Engineer: The target is UPF0102 protein EPN81_02375 from the Patescibacteria group, possibly just one domain of it: MDDRRRFGNAGEQLAAEFLQSQGLRVIERQYKKTFGEIDLICQDGDEVVFVEVKSRSTFAFGYPEDSVTPQKIRHILRVAQGYLLETKQAHLPWRIDVLAIEFQEAPPKITHIKNIDIPERFW

The starting binder is a nanobody, numbered sequentially along its chain: EVQLVESGGGLVQPGGSLRLSCTTSTSISNFLLMGWYRQAPGKQRELVASIFSNGRTYYADSMKGRFTISRDNARNTVFLEMNNLTTEDTAVYYCNARNLLVDDDEDEYWGQGTQVTVSS

A model of the two together, with the target as the first chain:
Amino acid sequence: MDDRRRFGNAGEQLAAEFLQSQGLRVIERQYKKTFGEIDLICQDGDEVVFVEVKSRSTFAFGYPEDSVTPQKIRHILRVAQGYLLETKQAHLPWRIDVLAIEFQEAPPKITHIKNIDIPERFW
Amino acid sequence: EVQLVESGGGLVQPGGSLRLSCTTSTSISNFLLMGWYRQAPGKQRELVASIFSNGRTYYADSMKGRFTISRDNARNTVFLEMNNLTTEDTAVYYCNARNLLVDDDEDEYWGQGTQVTVSS
Repeated sequence: MDDRRRFGNAGEQLAAEFLQSQGLRVIERQYKKTFGEIDLICQDGDEVVFVEVKSRSTFAFGYPEDSVTPQKIRHILRVAQGYLLETKQAHLPWRIDVLAIEFQEAPPKITHIKNIDIPERFW
Repeated sequence: EVQLVESGGGLVQPGGSLRLSCTTSTSISNFLLMGWYRQAPGKQRELVASIFSNGRTYYADSMKGRFTISRDNARNTVFLEMNNLTTEDTAVYYCNARNLLVDDDEDEYWGQGTQVTVSS
């Protein structure tokens, strides 16, 4: 678990630095509830941004493996709802982003997928 | 206890329009996802439209372009604007709210429904 934790921390740190370079403020890291976890919570102006950070294999194209499963989206939404209520921000706009990091590259390649699609099966 | 109360149903001619309202007994901001379903006699209940608290919407294919869902947090209300109605839109329309904070997958709250009848 130490290697996995160290790898995740490095990826999360890269993601946080990237998002900050894009003008977002990082508010929370590894925000946990009993029913799930969000890797990063950011503010983009008035918009609350819930970020899933994942590693991926090297592809020339963005493919479905860069998206999150419906189950993961449900967990993110559960934590997001709790966060928005606890912080009294439920009236603000919000979105879910994915940052896919390819660690095989030097420097690591980051793909930022803003406002990901919600799978039809979720509805 | 959470209560959802629908209003705005009634009799309308084909090609007409109606606006349904759903008012919640608690702050609408407490619900990440709300929506409208409908059920015609002898049919299964079907999704019409859904809306997240951030304004993101989803519409069943047959409703696209004719129906608009919206929410007004200040009035604790979700609306369904229905245009170009046909007799096939005749149904009881139900408001739905999903509480995603409970251990069960989706704890759903339903209104009692409001009848929409499209007839000459």

How does it sit?

Analyst: All structures and binding outcomes here are computer predictions, not measurements. The nanobody's CDR1 and CDR3 meet the target helix bearing R74, L77, R78 and Q81. CDR2 covers the target's strand residue W94 and its tail, from I116 to W123. Each mutant is compared with the parent, the best design so far.

Engineer: What do the binder replacements N54V, R98H and E106I do?

Analyst: This mutant is predicted to bind far more weakly. In the parent, N54 hydrogen-bonds to the backbone of target W94, E106 pairs with target R74, and R98 grazes target Q81. Valine and isoleucine cannot make those polar links, but with no reliable pose the cause is uncertain.

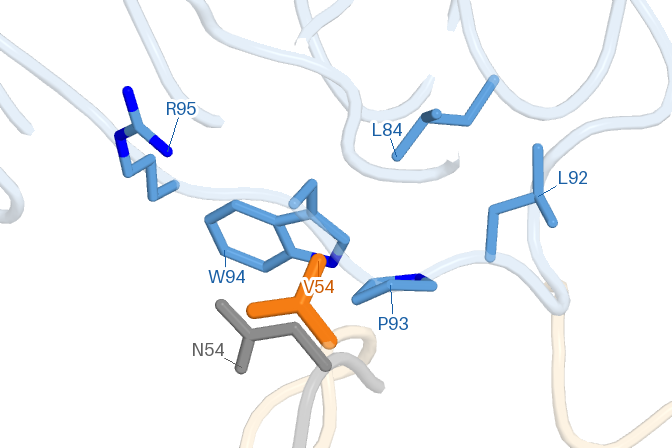
N54V near target P93 and W94, overlaid on the parent's pose, with the old side chain gray, the new one orange and target residues blue. The close-ups each come from a single predicted structure, whose polar contacts are dashed; the text counts only contacts that most of the models share.

Engineer: And N30E, R56H and E106M?

Analyst: The mutant is expected to be a weaker binder. Binder R56 bonds to the target's I116 backbone and forms a salt bridge with D117, which shorter, mostly neutral histidine would struggle to match. N30's backbone bond to target Q81 and E106's salt bridge are also at stake. No dependable pose shows which matters.

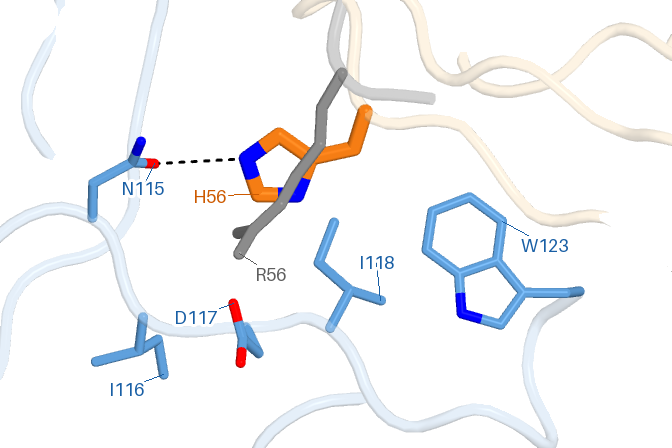
R56H beside target I116, D117 and I118.

Engineer: How about Y58F with L100M?

Analyst: The pair is inferior by the score. Binder Y58 rests against target E120 and W123, and L100 against target R78. One replacement removes a hydroxyl and the other adds flexibility, but the pose is too uncertain to blame either.

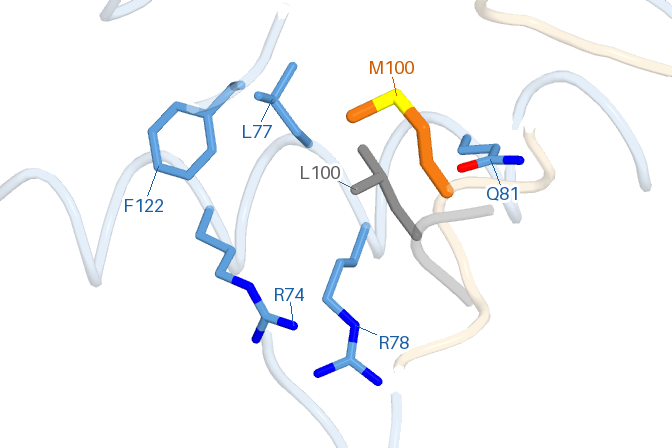
L100M near target L77, R78 and Q81.

Engineer: S29T and L32P, both in CDR1?

Analyst: Binding is predicted to be much weaker. Binder S29 only brushes the target, whereas L32 nestles against target L77, Q81 and W94. Proline may shorten that reach and distort the loop, though no trustworthy pose confirms it.

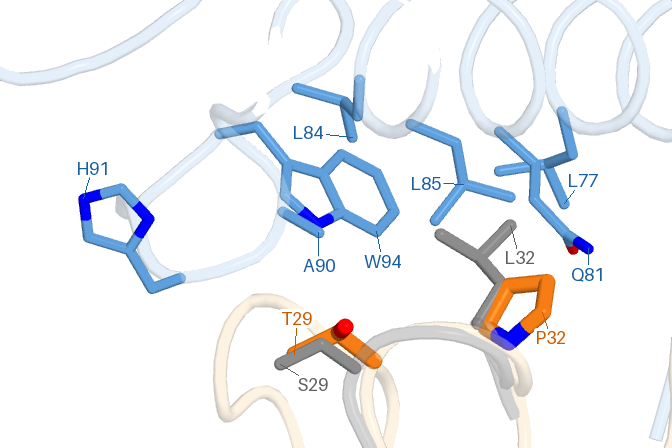
L32P and S29T overlaid on the parent's pose, near target L77, Q81, A90 and W94.

Engineer: What about N30D with R98Q?

Analyst: A weaker binder is expected. Binder D30 keeps the backbone bond to target Q81, and Q98 grazes Q81 as arginine did, so the contacts don't explain the decline.

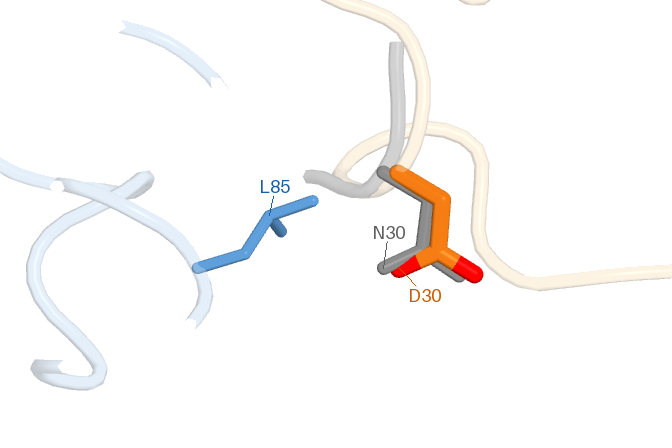
N30D near target L85.

Engineer: S29L, S53T and D105E?

Analyst: This mutant is predicted to bind more tightly and becomes the parent. Binder L29 lies against target A90 and H91, which serine scarcely reached. T53 preserves the hydrogen bond to target W94, and position 105 has no lasting contact either way. Leucine's added nonpolar surface is a plausible reason, although it isn't tested alone.

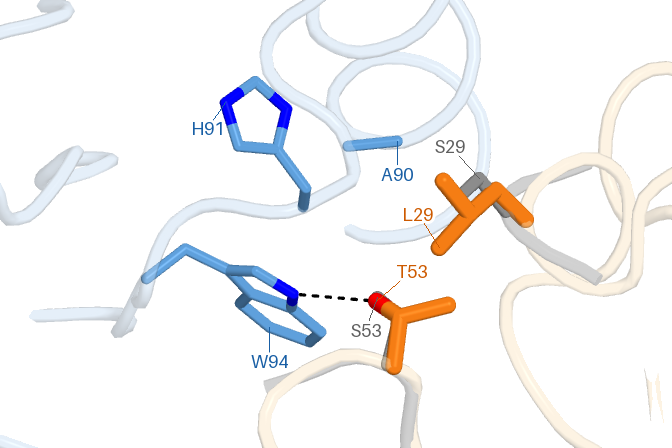
S29L and S53T with target A90, H91 and W94.

Engineer: What happens with R98Y, N99Y and V102Y in CDR3?

Analyst: They are far inferior by the score, with no reliable pose. In this parent, R98 hydrogen-bonds to the target's F122 backbone, N99 bonds to target Q81, and V102 skims target R78. Three bulky rings may disrupt those bonds or crowd the loop.

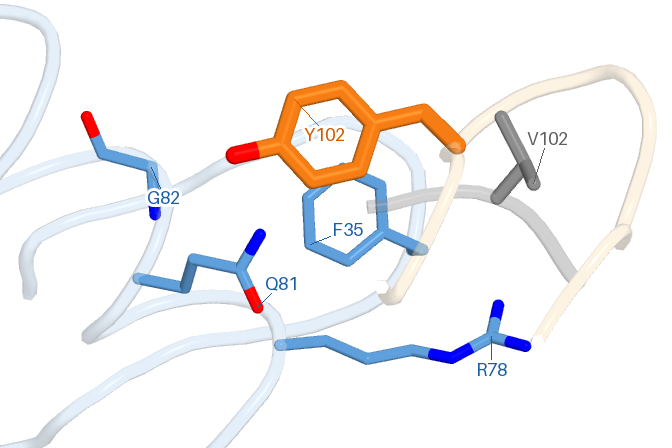
V102Y near target R78, Q81 and G82.

Engineer: And N30D with L101W?

Analyst: Predicted binding is about the same, so the parent stays. Binder D30 again holds target Q81 through the backbone. W101 keeps leucine's contacts with target F35 and Q81, trades G82 for L85, and adds a backbone bond to Q81. Meanwhile binder L100 loses target L77, so gains and losses may cancel.

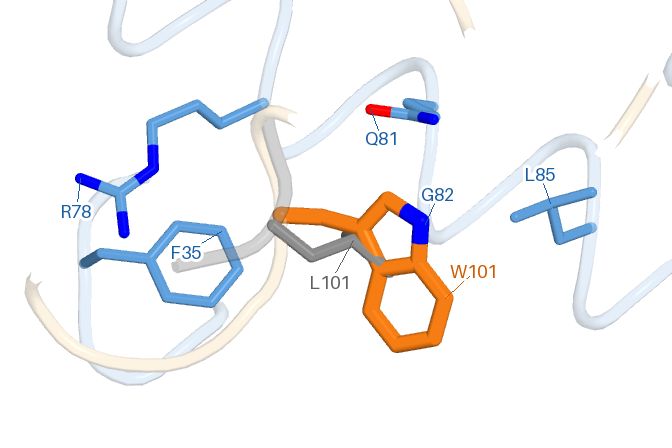
L101W among target F35, Q81, G82 and L85.

Engineer: F52Y and T53L, in CDR2?

Analyst: The mutant is expected to be a much weaker binder. Binder F52 sits among target L77, W94, F122 and W123, a greasy setting that may not suit a hydroxyl. Leucine also lacks the hydroxyl T53 can offer target W94. Without a credible pose, both remain suspects.

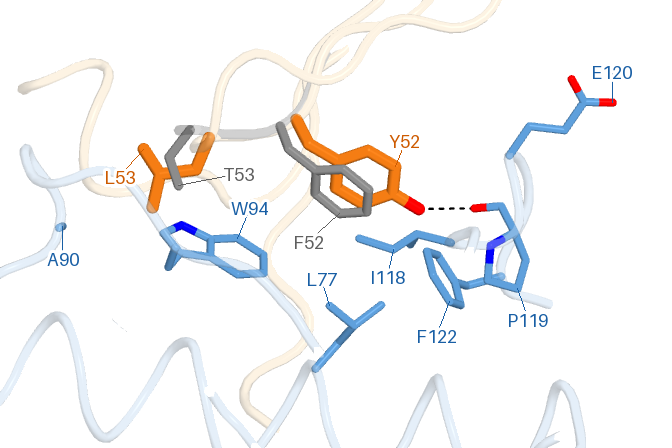
F52Y and T53L near target L77, W94 and F122.

Engineer: What do V102G and E106P give?

Analyst: A mutant that is superior by the score, and the new parent. Binder G102 forms a backbone hydrogen bond to target R78, which valine hardly touched. E106 had already lost steady contact with the target, and P106 has none here. Glycine may let the backbone turn toward the arginine while proline stiffens the loop, but their effects aren't separated.

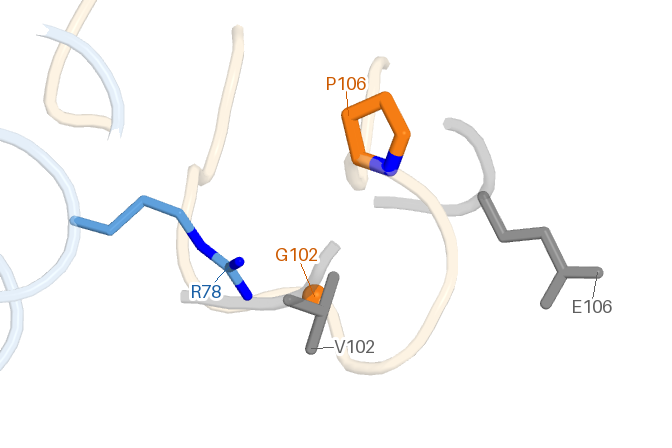
V102G and E106P with target R78.

Engineer: N54L, L100Y and L101I?

Analyst: Together they are predicted to bind far more weakly, and the pose is unresolved. Binder N54 lies on target P93 and W94 and bonds to W94's backbone. L100 and L101 line the target helix, with L101 also reaching F35. Leucine at 54 forfeits the amide, as valine did, which suggests that group matters without proving it.

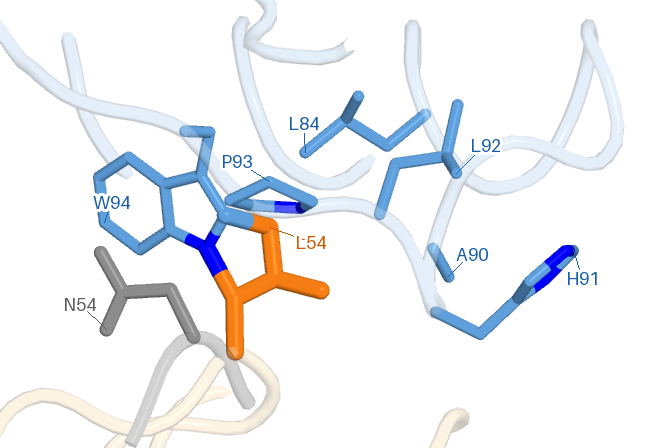
N54L beside target P93 and W94.

Engineer: What about L101I with L29F?

Analyst: That is expected to be a far weaker binder. Binder F29 loses leucine's hold on target A90 and H91, while I101 keeps Q81 but loses F35 and G82. Binder N30 and L32 also let go of Q81, and L32 of L77. New contacts, binder F31 with A90 and D103 with R78, apparently don't compensate. The altered shapes may unseat CDR1.

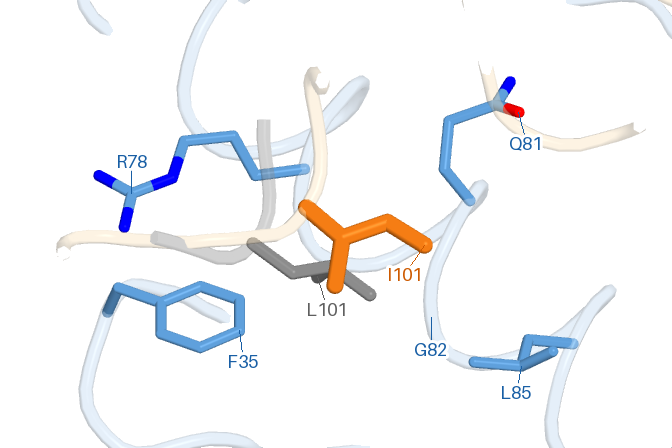
L101I near target F35, Q81 and G82.

Engineer: L32F with N99P?

Analyst: By the score, this mutant is greatly inferior. Binder L32 contacts target L77, Q81 and W94, and N99 hydrogen-bonds to Q81. The ring adds bulk, while proline removes an amide and constrains CDR3. No reliable pose distinguishes those effects.

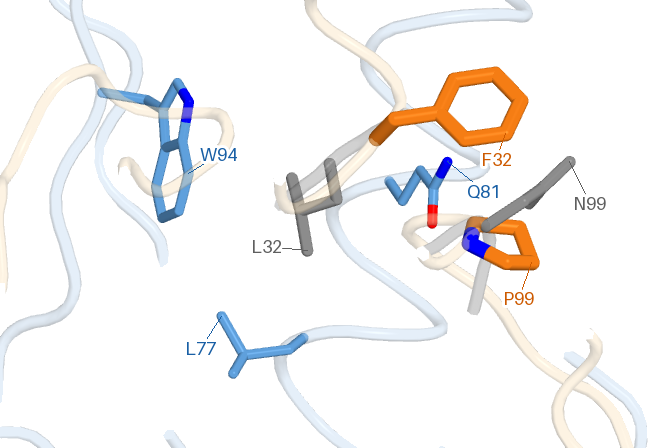
L32F and N99P overlaid on the parent's pose, with target L77, Q81 and W94.

Engineer: And L32I, Y58L and L101T?

Analyst: The prediction is that they bind more weakly. Binder I32 keeps leucine's partners. L58 still touches target E120 and W123 but loses tyrosine's hydrogen bond to E120, and T101 retains only target Q81. Binder framework residue L47 also loses W123. The smaller side chains probably cover the target less well.

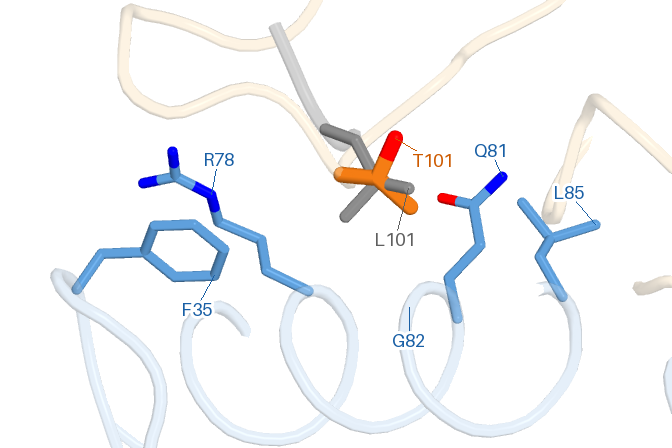
L101T near target F35, Q81 and G82.

Engineer: How do F31Y and Y58N fare?

Analyst: They are inferior by the score. Binder position 31 just grazes target Q81 with either ring. N58 touches target E120 but loses both the hydrogen bond and the W123 contact. Binder L47 shifts from W123 to E120, and N99 releases Q81. Every mutant replacing Y58 has declined, hinting that ring and hydroxyl both help, though each carries other replacements.

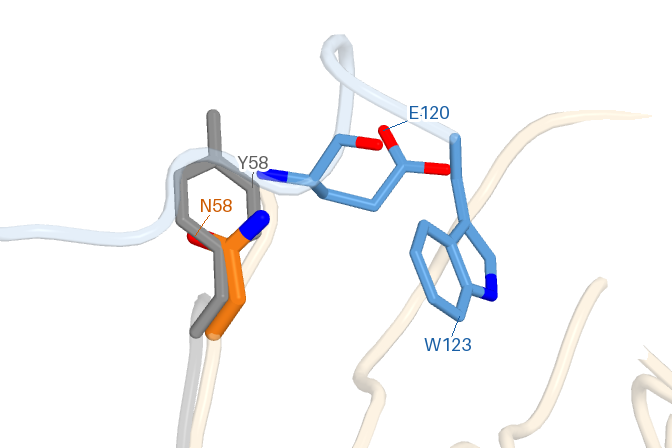
Y58N with target E120 and W123.

Engineer: L32F with L100F?

Analyst: This mutant is predicted to bind more tightly and takes over as parent. Binder F32 keeps target L77, Q81 and W94 and adds A80 and L84, apparently filling more of that hydrophobic patch. The earlier L32F mutant may therefore have suffered from N99P.

Binder F100 keeps target L77 and Q81 but trades R78 for a backbone bond to R74. Binder L101 and G102 gain backbone bonds to R78 and R74 respectively, and D103 forms a salt bridge with R78. These seem to outweigh N99 losing Q81 and L101 losing F35 and G82, though neither ring can take sole credit.

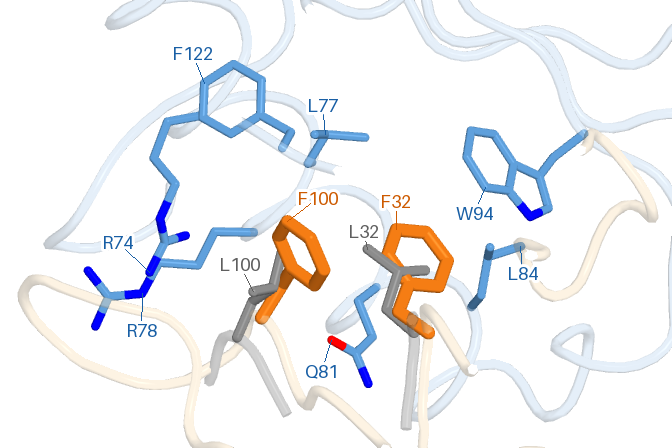
L100F and L32F among target R74, L77, R78, Q81, L84 and W94.

Engineer: Which design is best overall?

Analyst: That one, carrying S29L, L32F, S53T, L100F, V102G, D105E and E106P. It has a confidently modelled interface and is expected to be a far stronger binder than the start: EVQLVESGGGLVQPGGSLRLSCTTSTSILNFFLMGWYRQAPGKQRELVASIFTNGRTYYADSMKGRFTISRDNARNTVFLEMNNLTTEDTAVYYCNARNFLGDDEPDEYWGQGTQVTVSS

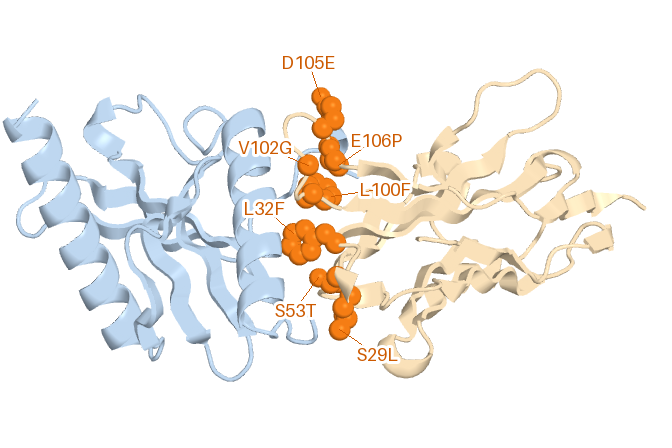
The final complex, with the target pale blue, the binder pale orange and side chains differing from the start as orange spheres.

Engineer: So what does this target want from a binder?

Analyst: The predictions favor phenylalanines at binder 32, 52 and 100 around target L77, with the first two also covering W94, and leucine at 29 against target A90 and H91. Polar anchors border this core: binder T53 and N54 at target W94, R56 at D117, Y58 at E120, and R98 at the F122 and W123 backbone. Target R74 and R78 suit a CDR3 that offers backbone bonds from 100 to 102, with glycine at 102 and an acid at 103.

The predictions lean against proline at binder 32 or 99, isoleucine or threonine at 101, several tyrosines crowded into CDR3, and stripping the polar groups from 53, 54, 56 or 58. Since replacements always come in groups, each single-position preference remains an inference.